The target is flagellar protein FliT: MPNAADRYQQLQLITLGEQLTEALRAKDWERVGQVDLQVRRCLAELATVESPSPELQKLKTQLHELYARVLPAYANACEQLRQLLINHMDYAEGRSAYLRTDLLQGER

The starting nanobody, numbered sequentially like the target: DVQLVESGGGLVQPGGSLRLSCAASGFTSSNYNMGWFRQAPGKEREFIGAINWILGSTRYAISERGRFTISRDNSKNTLYLQMNSLRPEDTAVYYCAATDNFLIIGGSDDWYDYWGQGTLVTVSS

Backbone model:
């Protein structure tokens, strides 16, 4: 049976999980990052617990599975934004280089 | 085993209201989510909303316009769906669903392991 501290930790994870899944459902990536920070802090505190209950272990496992499921989508969104920024910078710098009179004078 | 039994369906006129019930039994813990879905003839099953049983917090499909309210009676292990301002397009079989996974995102029905048999709601004059 979980003791009072174990039950408190369960409620922390359940609460953070609700916030995380709602932010993910809404695609609110800023909120996802904010809640993720809180989840990491909570997990660090749990890492010091010796003999977590089966219920707490189940919640931790489900949370890890959620992260594995959603991390590729989050990483992909960040990569798409990075590629758009890089392409914009490449266009600006490349257009400047190509529009310099040296390149235009060599046009065939 | 977990069992879910919906009730409260029936014929109602447009503009009317109806409250559906889902009696749940067989859960060994309170760490679960329950939700409501519906399926109109010829359409895919549609998520309506869900409740986290411990927290009591509700969330609804993004397309939901506030006509439906999800609630619970913890003492009776019963989930409710209050439907107001009903329209013919709300005609469907309404399903109760549950999972012991506390992490549910959106309206995918593959998150849910347990399903009721459904209750028919018909909105017609």
């Amino acid at each position: 049976m979980p003791n009072a501290a174990d039950r408190y930790q369960q409620l922390q994870l359940i609460t953070l999980g609700e916030q995380l899944t709602e932010a993910l459902r809404a695609k609110d990536w800023e909120r996802v990052g904010q809640v993720d920070l809180q989840v990491r802090r909570c997990l660090a505190e749990l890492a010091t617990v010796e003999s977590p209950s089966p219920e707490l272990q189940k919640l931790k496992t489900q949370l890890h599975e959620l992260y594995a499921r959603v991390l590729p989508a989050y990483a992909n969104a960040c990569e798409q934004l990075r590629q758009l920024l890089i392409n914009h910078m490449d266009y600006a710098e490349g257009r400047s280089a190509y529009l310099r009179t040296d390149l235009l004078q060599g046009e065939r | 085993d977990v069992q879910l039994v919906e009730s409260g369906g029936g014929l109602v006129q447009p503009g009317g209201s109806l409250r559906l019930s889902c009696a749940a039994s067989g859960f060994t813990s309170s760490n679960y989510n329950m939700g409501w879905f519906r399926q109109a003839p010829g359409k895919e099953r549609e998520f309506i909303g869900a409740i986290n049983w411990i927290l009591g917090s509700t969330r609804y499909a993004i397309s939901e316009r506030g006509r439906f309210t999800i609630s619970r009676d913890n003492s009776k292990n019963t989930l409710y769906l209050q439907m107001n301002s009903l329209r013919p397009e709300d005609t469907a079989v309404y399903y109760c669903a549950a999972t012991d996974n506390f992490l549910i995102i959106g309206g995918s029905d593959d998150w849910y392991d347990y399903w009721g048999q459904g209750t028919l709601v018909t909105v017609s004059s």

All structures and binding effects here are computed rather than measured, and may be mistaken.

## Trial 1: position 100

What does changing the binder's Asp100 to Glu, in CDR3, do?

Result: Predicted affinity is about the same. Either acid forms a salt bridge with target Lys58 and a backbone hydrogen bond to target Gln62, so extra length seems to add little. The starting design remains the baseline, the best so far.

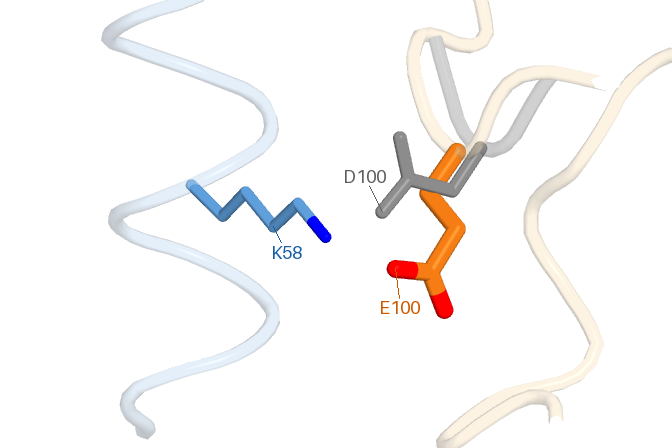
Asp100 to Glu beside target Lys58, with the old side chain gray, the new one orange and the target blue. In every panel, a dashed line is a polar contact in that particular model; the text counts only contacts that most of the models share.

## Trial 2: position 52

How does Asn52 to Val, in CDR2, fare?

Result: Predicted binding is weaker, so Asn52 stays. Asparagine only grazes target Ile14 and Glu18, and the variant cannot be placed reliably, leaving the loss unexplained.

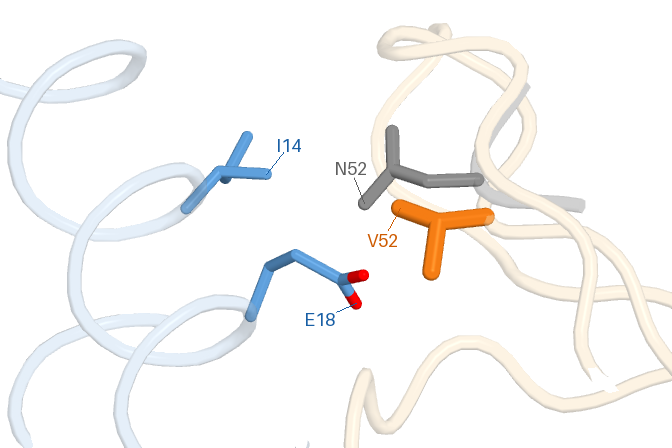
Asn52 to Val near target Ile14 and Glu18.

## Trial 3: position 54

What follows from shortening Ile54 to Val in CDR2?

Result: The modelled interface improves. Isoleucine only brushes target Leu11 and Ile14, whereas valine rests against Ile14. The smaller hydrophobic group probably fits this helix more closely. Val54 enters the baseline.

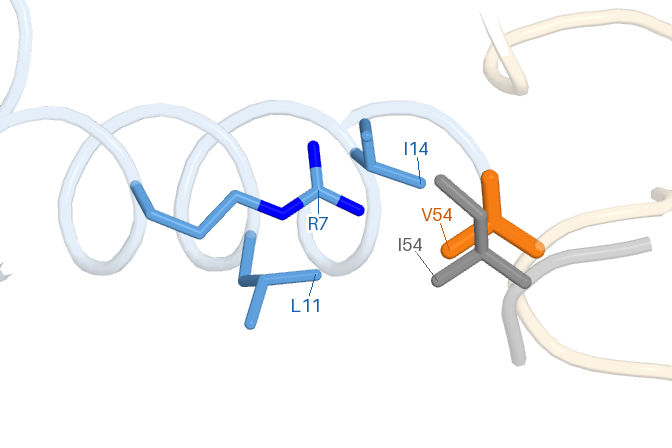
Ile54 to Val near target Arg7, Leu11 and Ile14.

## Trial 4: positions 103 and 106

What happens with Leu103 to Met and Gly106 to Pro, both in CDR3?

Result: Predicted affinity increases, and both are kept. Met103 trades target Gly17 and Thr21 for the hydrophobic Leu13 and Leu59, retaining Gln62, Leu63 and Leu66. Pro106 lies against target Arg25, which glycine hardly reached. Binder Tyr60 gains a backbone hydrogen bond to that arginine, while binder Phe102 loses some packing. Neither substitution can be credited from this trial alone.

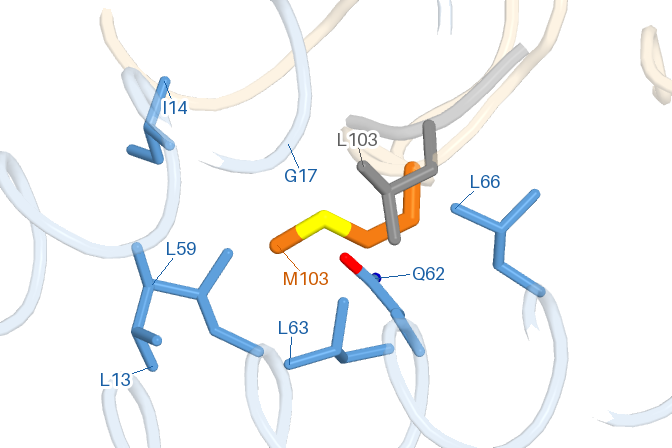
Leu103 to Met among target Leu13, Leu59, Leu63 and Leu66.

## Trial 5: position 102

How does the design respond to Phe102 to Val in CDR3?

Result: It is a better predicted binder, so Val102 is adopted. Valine loses target Leu59 but keeps Ile14 and the backbone hydrogen bond to Gln62. Binder Asn31 gains a hydrogen bond to target Gln10. The aromatic ring may be too bulky here.

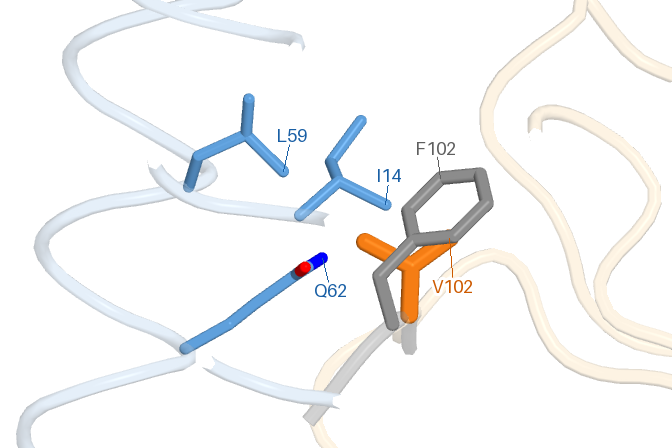
Phe102 to Val beside target Ile14, Leu59 and Gln62.

## Trial 6: positions 52 and 110

What if Asn52 to Val accompanies Asp110 to Tyr in CDR3?

Result: Predicted binding hardly changes, and neither is kept. Val52 stays peripheral, and Tyr110 gives up the salt bridge to target Arg69, suggesting that this pairing is dispensable. The contacts do not explain why Val52 is tolerated this time.

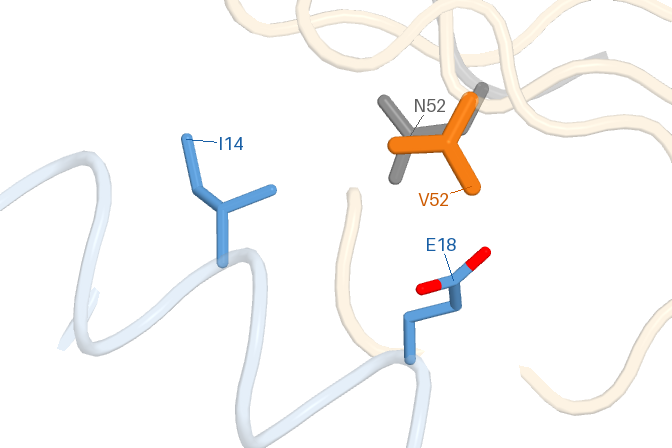
Asn52 to Val near target Ile14 and Glu18.

## Trial 7: positions 30 and 101

What comes of Ser30 to Tyr in CDR1 with Asn101 to Thr in CDR3?

Result: The modelled interface deteriorates sharply, and both are discarded. Tyr30 loses serine's faint contact with target Arg7, and Thr101 scarcely reaches target Gln62, where asparagine packed. Binder Arg59 also loses hydrogen bonds to target Glu18 and Thr21. Either substitution could be responsible.

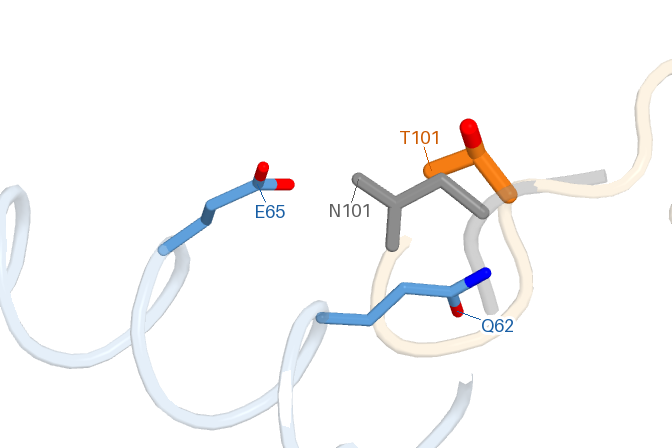
Asn101 to Thr near target Gln62 and Glu65.

## Trial 8: position 103

Does returning Met103 to Leu matter?

Result: Predicted affinity holds roughly level. Leucine drops target Leu13 and Leu66 but picks up Ile14, perhaps an even hydrophobic exchange in this setting. Met103 stays.

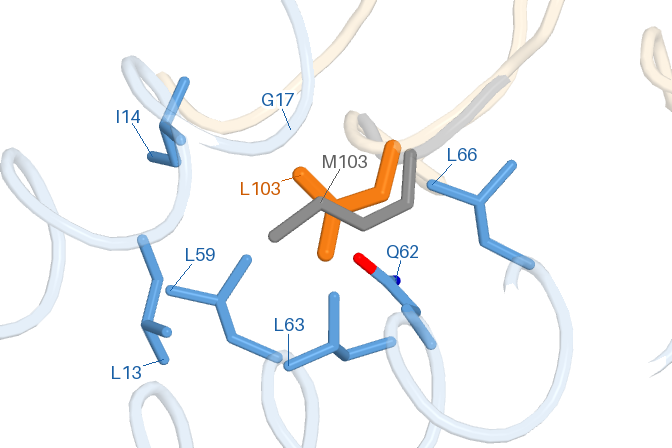
Met103 to Leu among target Leu13, Ile14, Leu59 and Leu66.

## Trial 9: positions 103 and 111

What about Met103 to Asn with Trp111 to Gln, both in CDR3?

Result: This is a far poorer predicted binder, and the baseline stands. Met103 sat among target leucines, and Trp111 against target Leu66 and Arg69. The variant has no dependable placement. A polar amide plausibly suits the leucine patch badly, though its effect is not isolated.

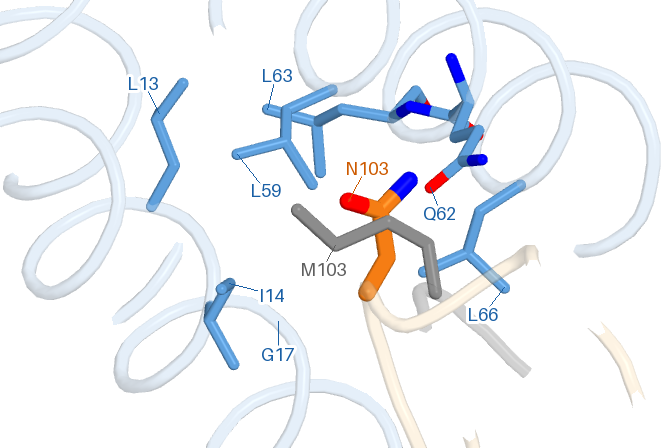
Met103 to Asn, overlaid on the baseline pose, among target Leu13, Leu59, Leu63 and Leu66.

## Trial 10: position 31

How does Asn31 to Met, in CDR1, compare?

Result: Predicted binding is similar. Hydrogen bonds to target Arg7 and Gln10 give way to packing against Glu55 and Leu59, which may compensate. Asn31 remains.

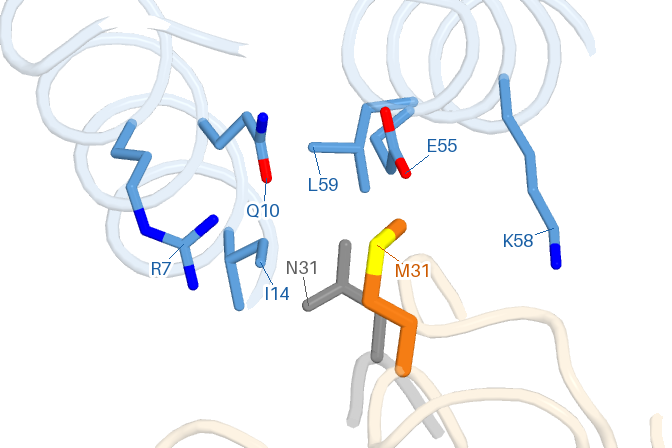
Asn31 to Met near target Arg7, Gln10, Glu55 and Leu59.

## Trial 11: positions 57 and 105

What do Ser57 to His in CDR2 and Ile105 to Met in CDR3 do together?

Result: Predicted affinity barely moves. His57 keeps the hydrogen bond to target Glu18 and adds packing there. Met105 extends beyond target Thr21 and Arg25 to Leu24 and Val70, while binder Leu55 loses contact with target Glu18. Wider contact need not help, and neither is retained.

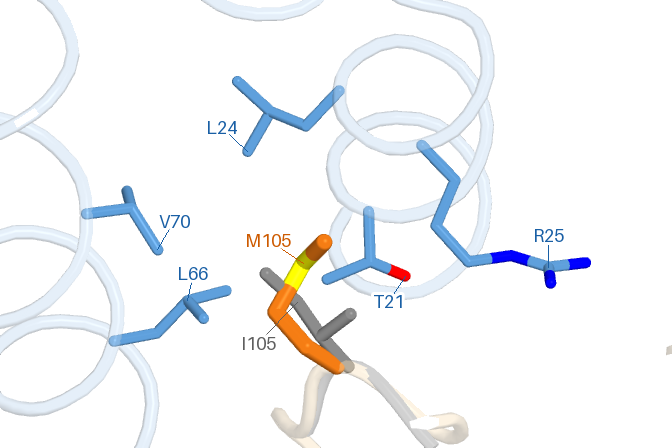
Ile105 to Met beside target Thr21, Leu24, Arg25 and Val70.

## Trial 12: positions 102 and 111

What is the effect of Val102 to Leu with Trp111 to Glu?

Result: Predicted binding is stronger, and both join the baseline. Leu102 keeps valine's contacts and reaches target Leu59. Glu111 abandons tryptophan's packing against target Leu66 and Arg69, only skimming the latter, and binder Asp110 loses its salt bridge. Leucine may supply reach without a ring's bulk, but the two effects cannot be separated.

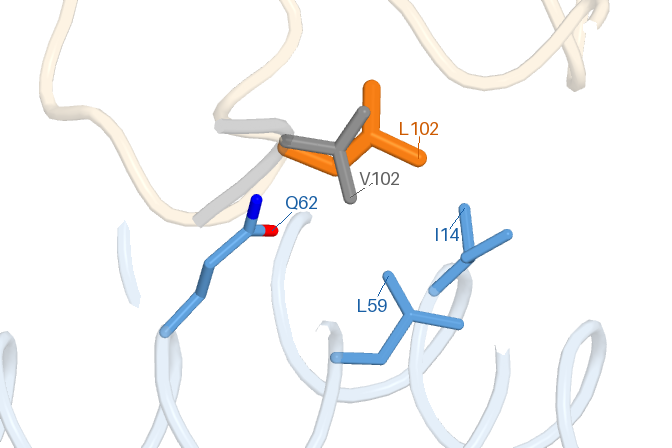
Val102 to Leu beside target Ile14, Leu59 and Gln62.

## Trial 13: positions 103 and 106

How do Met103 to Leu and Pro106 to Leu fare together?

Result: Predicted affinity decreases, so both are dropped. Leu103 loses target Leu13 and Leu59, and Leu106 makes only marginal contact with target Arg25. A salt bridge gained between binder Arg59 and target Glu18 apparently cannot offset the lost packing.

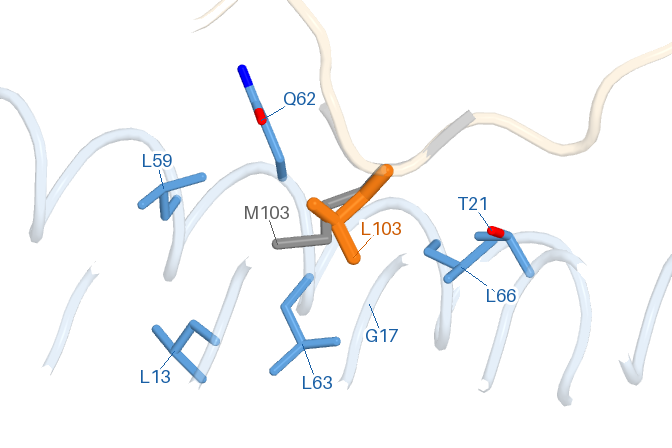
Met103 to Leu among target Leu13, Gly17, Leu59 and Leu66.

## Trial 14: position 57

What does Ser57 to His do alone?

Result: The modelled interface is about as good as before. Both residues hydrogen-bond to target Glu18, which may be all this position needs, since histidine's added packing brings no clear gain. Ser57 stays.

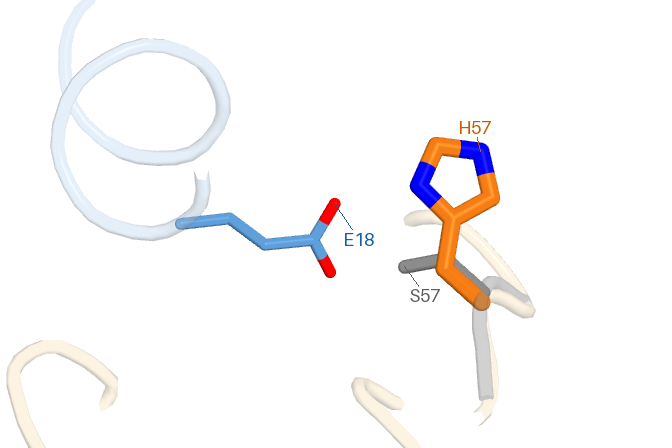
Ser57 to His beside target Glu18.

## Trial 15: position 103

What does Met103 to Leu do alone on the current baseline?

Result: The variant is a poorer predicted binder, so Met103 remains. Leucine loses target Leu13, Leu59 and Leu66. In trial 8 it kept Leu59 and gained Ile14, so the advantage of methionine's longer, flexible chain seems to depend on binder positions 102 or 111.

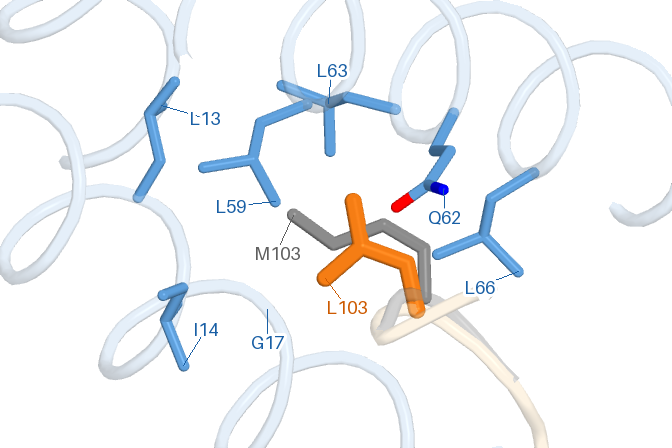
Met103 to Leu among target Leu13, Leu59, Leu63 and Leu66.

## Trial 16: position 54

What happens on changing Val54 to Leu?

Result: The modelled interface deteriorates. Leucine still meets target Ile14, but binder Ser30 and Asn31 lose their hydrogen bonds to the target. The larger side chain may displace CDR1, and Val54 is retained.

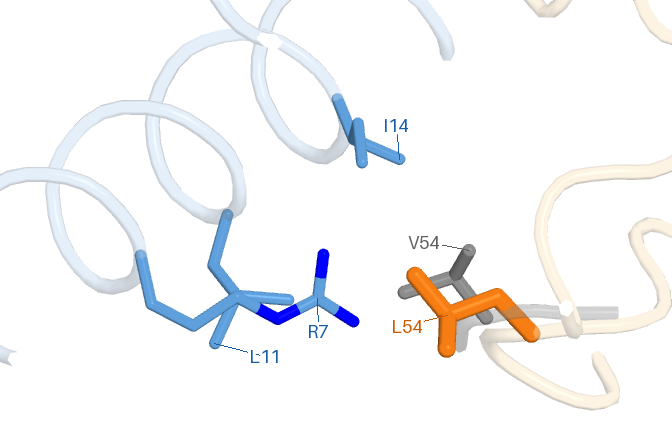
Val54 to Leu near target Arg7, Leu11 and Ile14.

## Trial 17: positions 31 and 54

How does Asn31 to Trp combine with Val54 to Trp?

Result: Predicted binding is much weaker, and neither is kept. Trp31 leans on target Glu55 and forfeits the hydrogen bonds to Arg7 and Gln10. Trp54 adds target Leu11 to Ile14, while binder Ser30 loses its hydrogen bond. Crowding at position 54 would fit trials 3 and 16, though Trp31 may contribute.

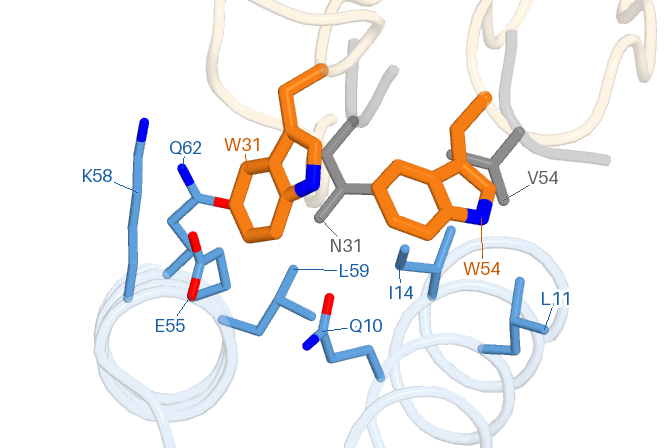
Asn31 to Trp and Val54 to Trp near target Gln10, Leu11, Ile14 and Glu55.

## Trial 18: position 31

How does Asn31 to Met fare on this baseline?

Result: Predicted affinity is again essentially unchanged. Methionine exchanges hydrogen bonds to target Arg7 and Gln10 for packing against Glu55 and Leu59, and binder Ser30 loses its bond to target Arg7. Asn31 stays.

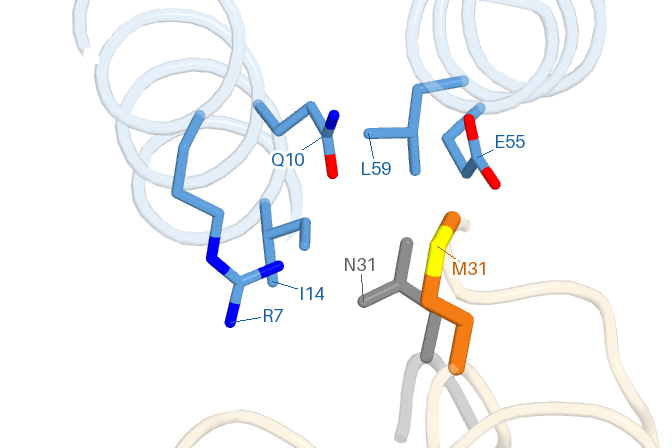
Asn31 to Met near target Arg7, Gln10, Glu55 and Leu59.

## What the predictions favor

The best design comes from trial 12 and carries Ile54 to Val, Phe102 to Leu, Leu103 to Met, Gly106 to Pro and Trp111 to Glu. It is a far better predicted binder than the start, with a confidently modelled interface.

Its sequence: DVQLVESGGGLVQPGGSLRLSCAASGFTSSNYNMGWFRQAPGKEREFIGAINWVLGSTRYAISERGRFTISRDNSKNTLYLQMNSLRPEDTAVYYCAATDNLMIIPGSDDEYDYWGQGTLVTVSS

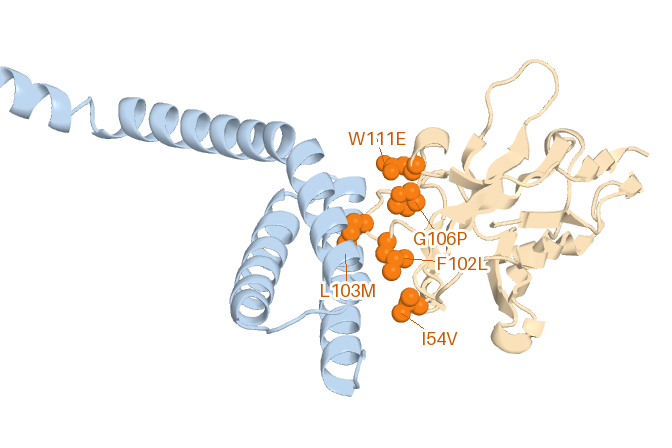
The final complex, with the target pale blue, the binder pale orange and side chains that differ from the start as orange spheres.

The predictions favor an aliphatic CDR3 against FliT's helices. Binder Leu102 covers target Ile14 and Leu59, and the flexible Met103 reaches among target Leu13, Leu59, Leu63 and Leu66. Binder Ile105 and Pro106 meet the surface around target Arg25. In CDR2, a compact Val54 joins Leu55 against target Ile14.

Polar binder residues border this core: Ser30 and Asn31 at target Arg7, a hydrogen-bond donor at 57 for target Glu18, Arg59 at target Thr21 and Glu22, an acid at 100 for target Lys58, and Asn101 against target Gln62. Position 31 also accepts methionine.

In the binder, the predictions disfavor side chains larger than valine at 54 and phenylalanine at 102. They also disfavor Asn103 with Gln111, Tyr30 with Thr101, and Leu103 with Leu106, each judged as a pair.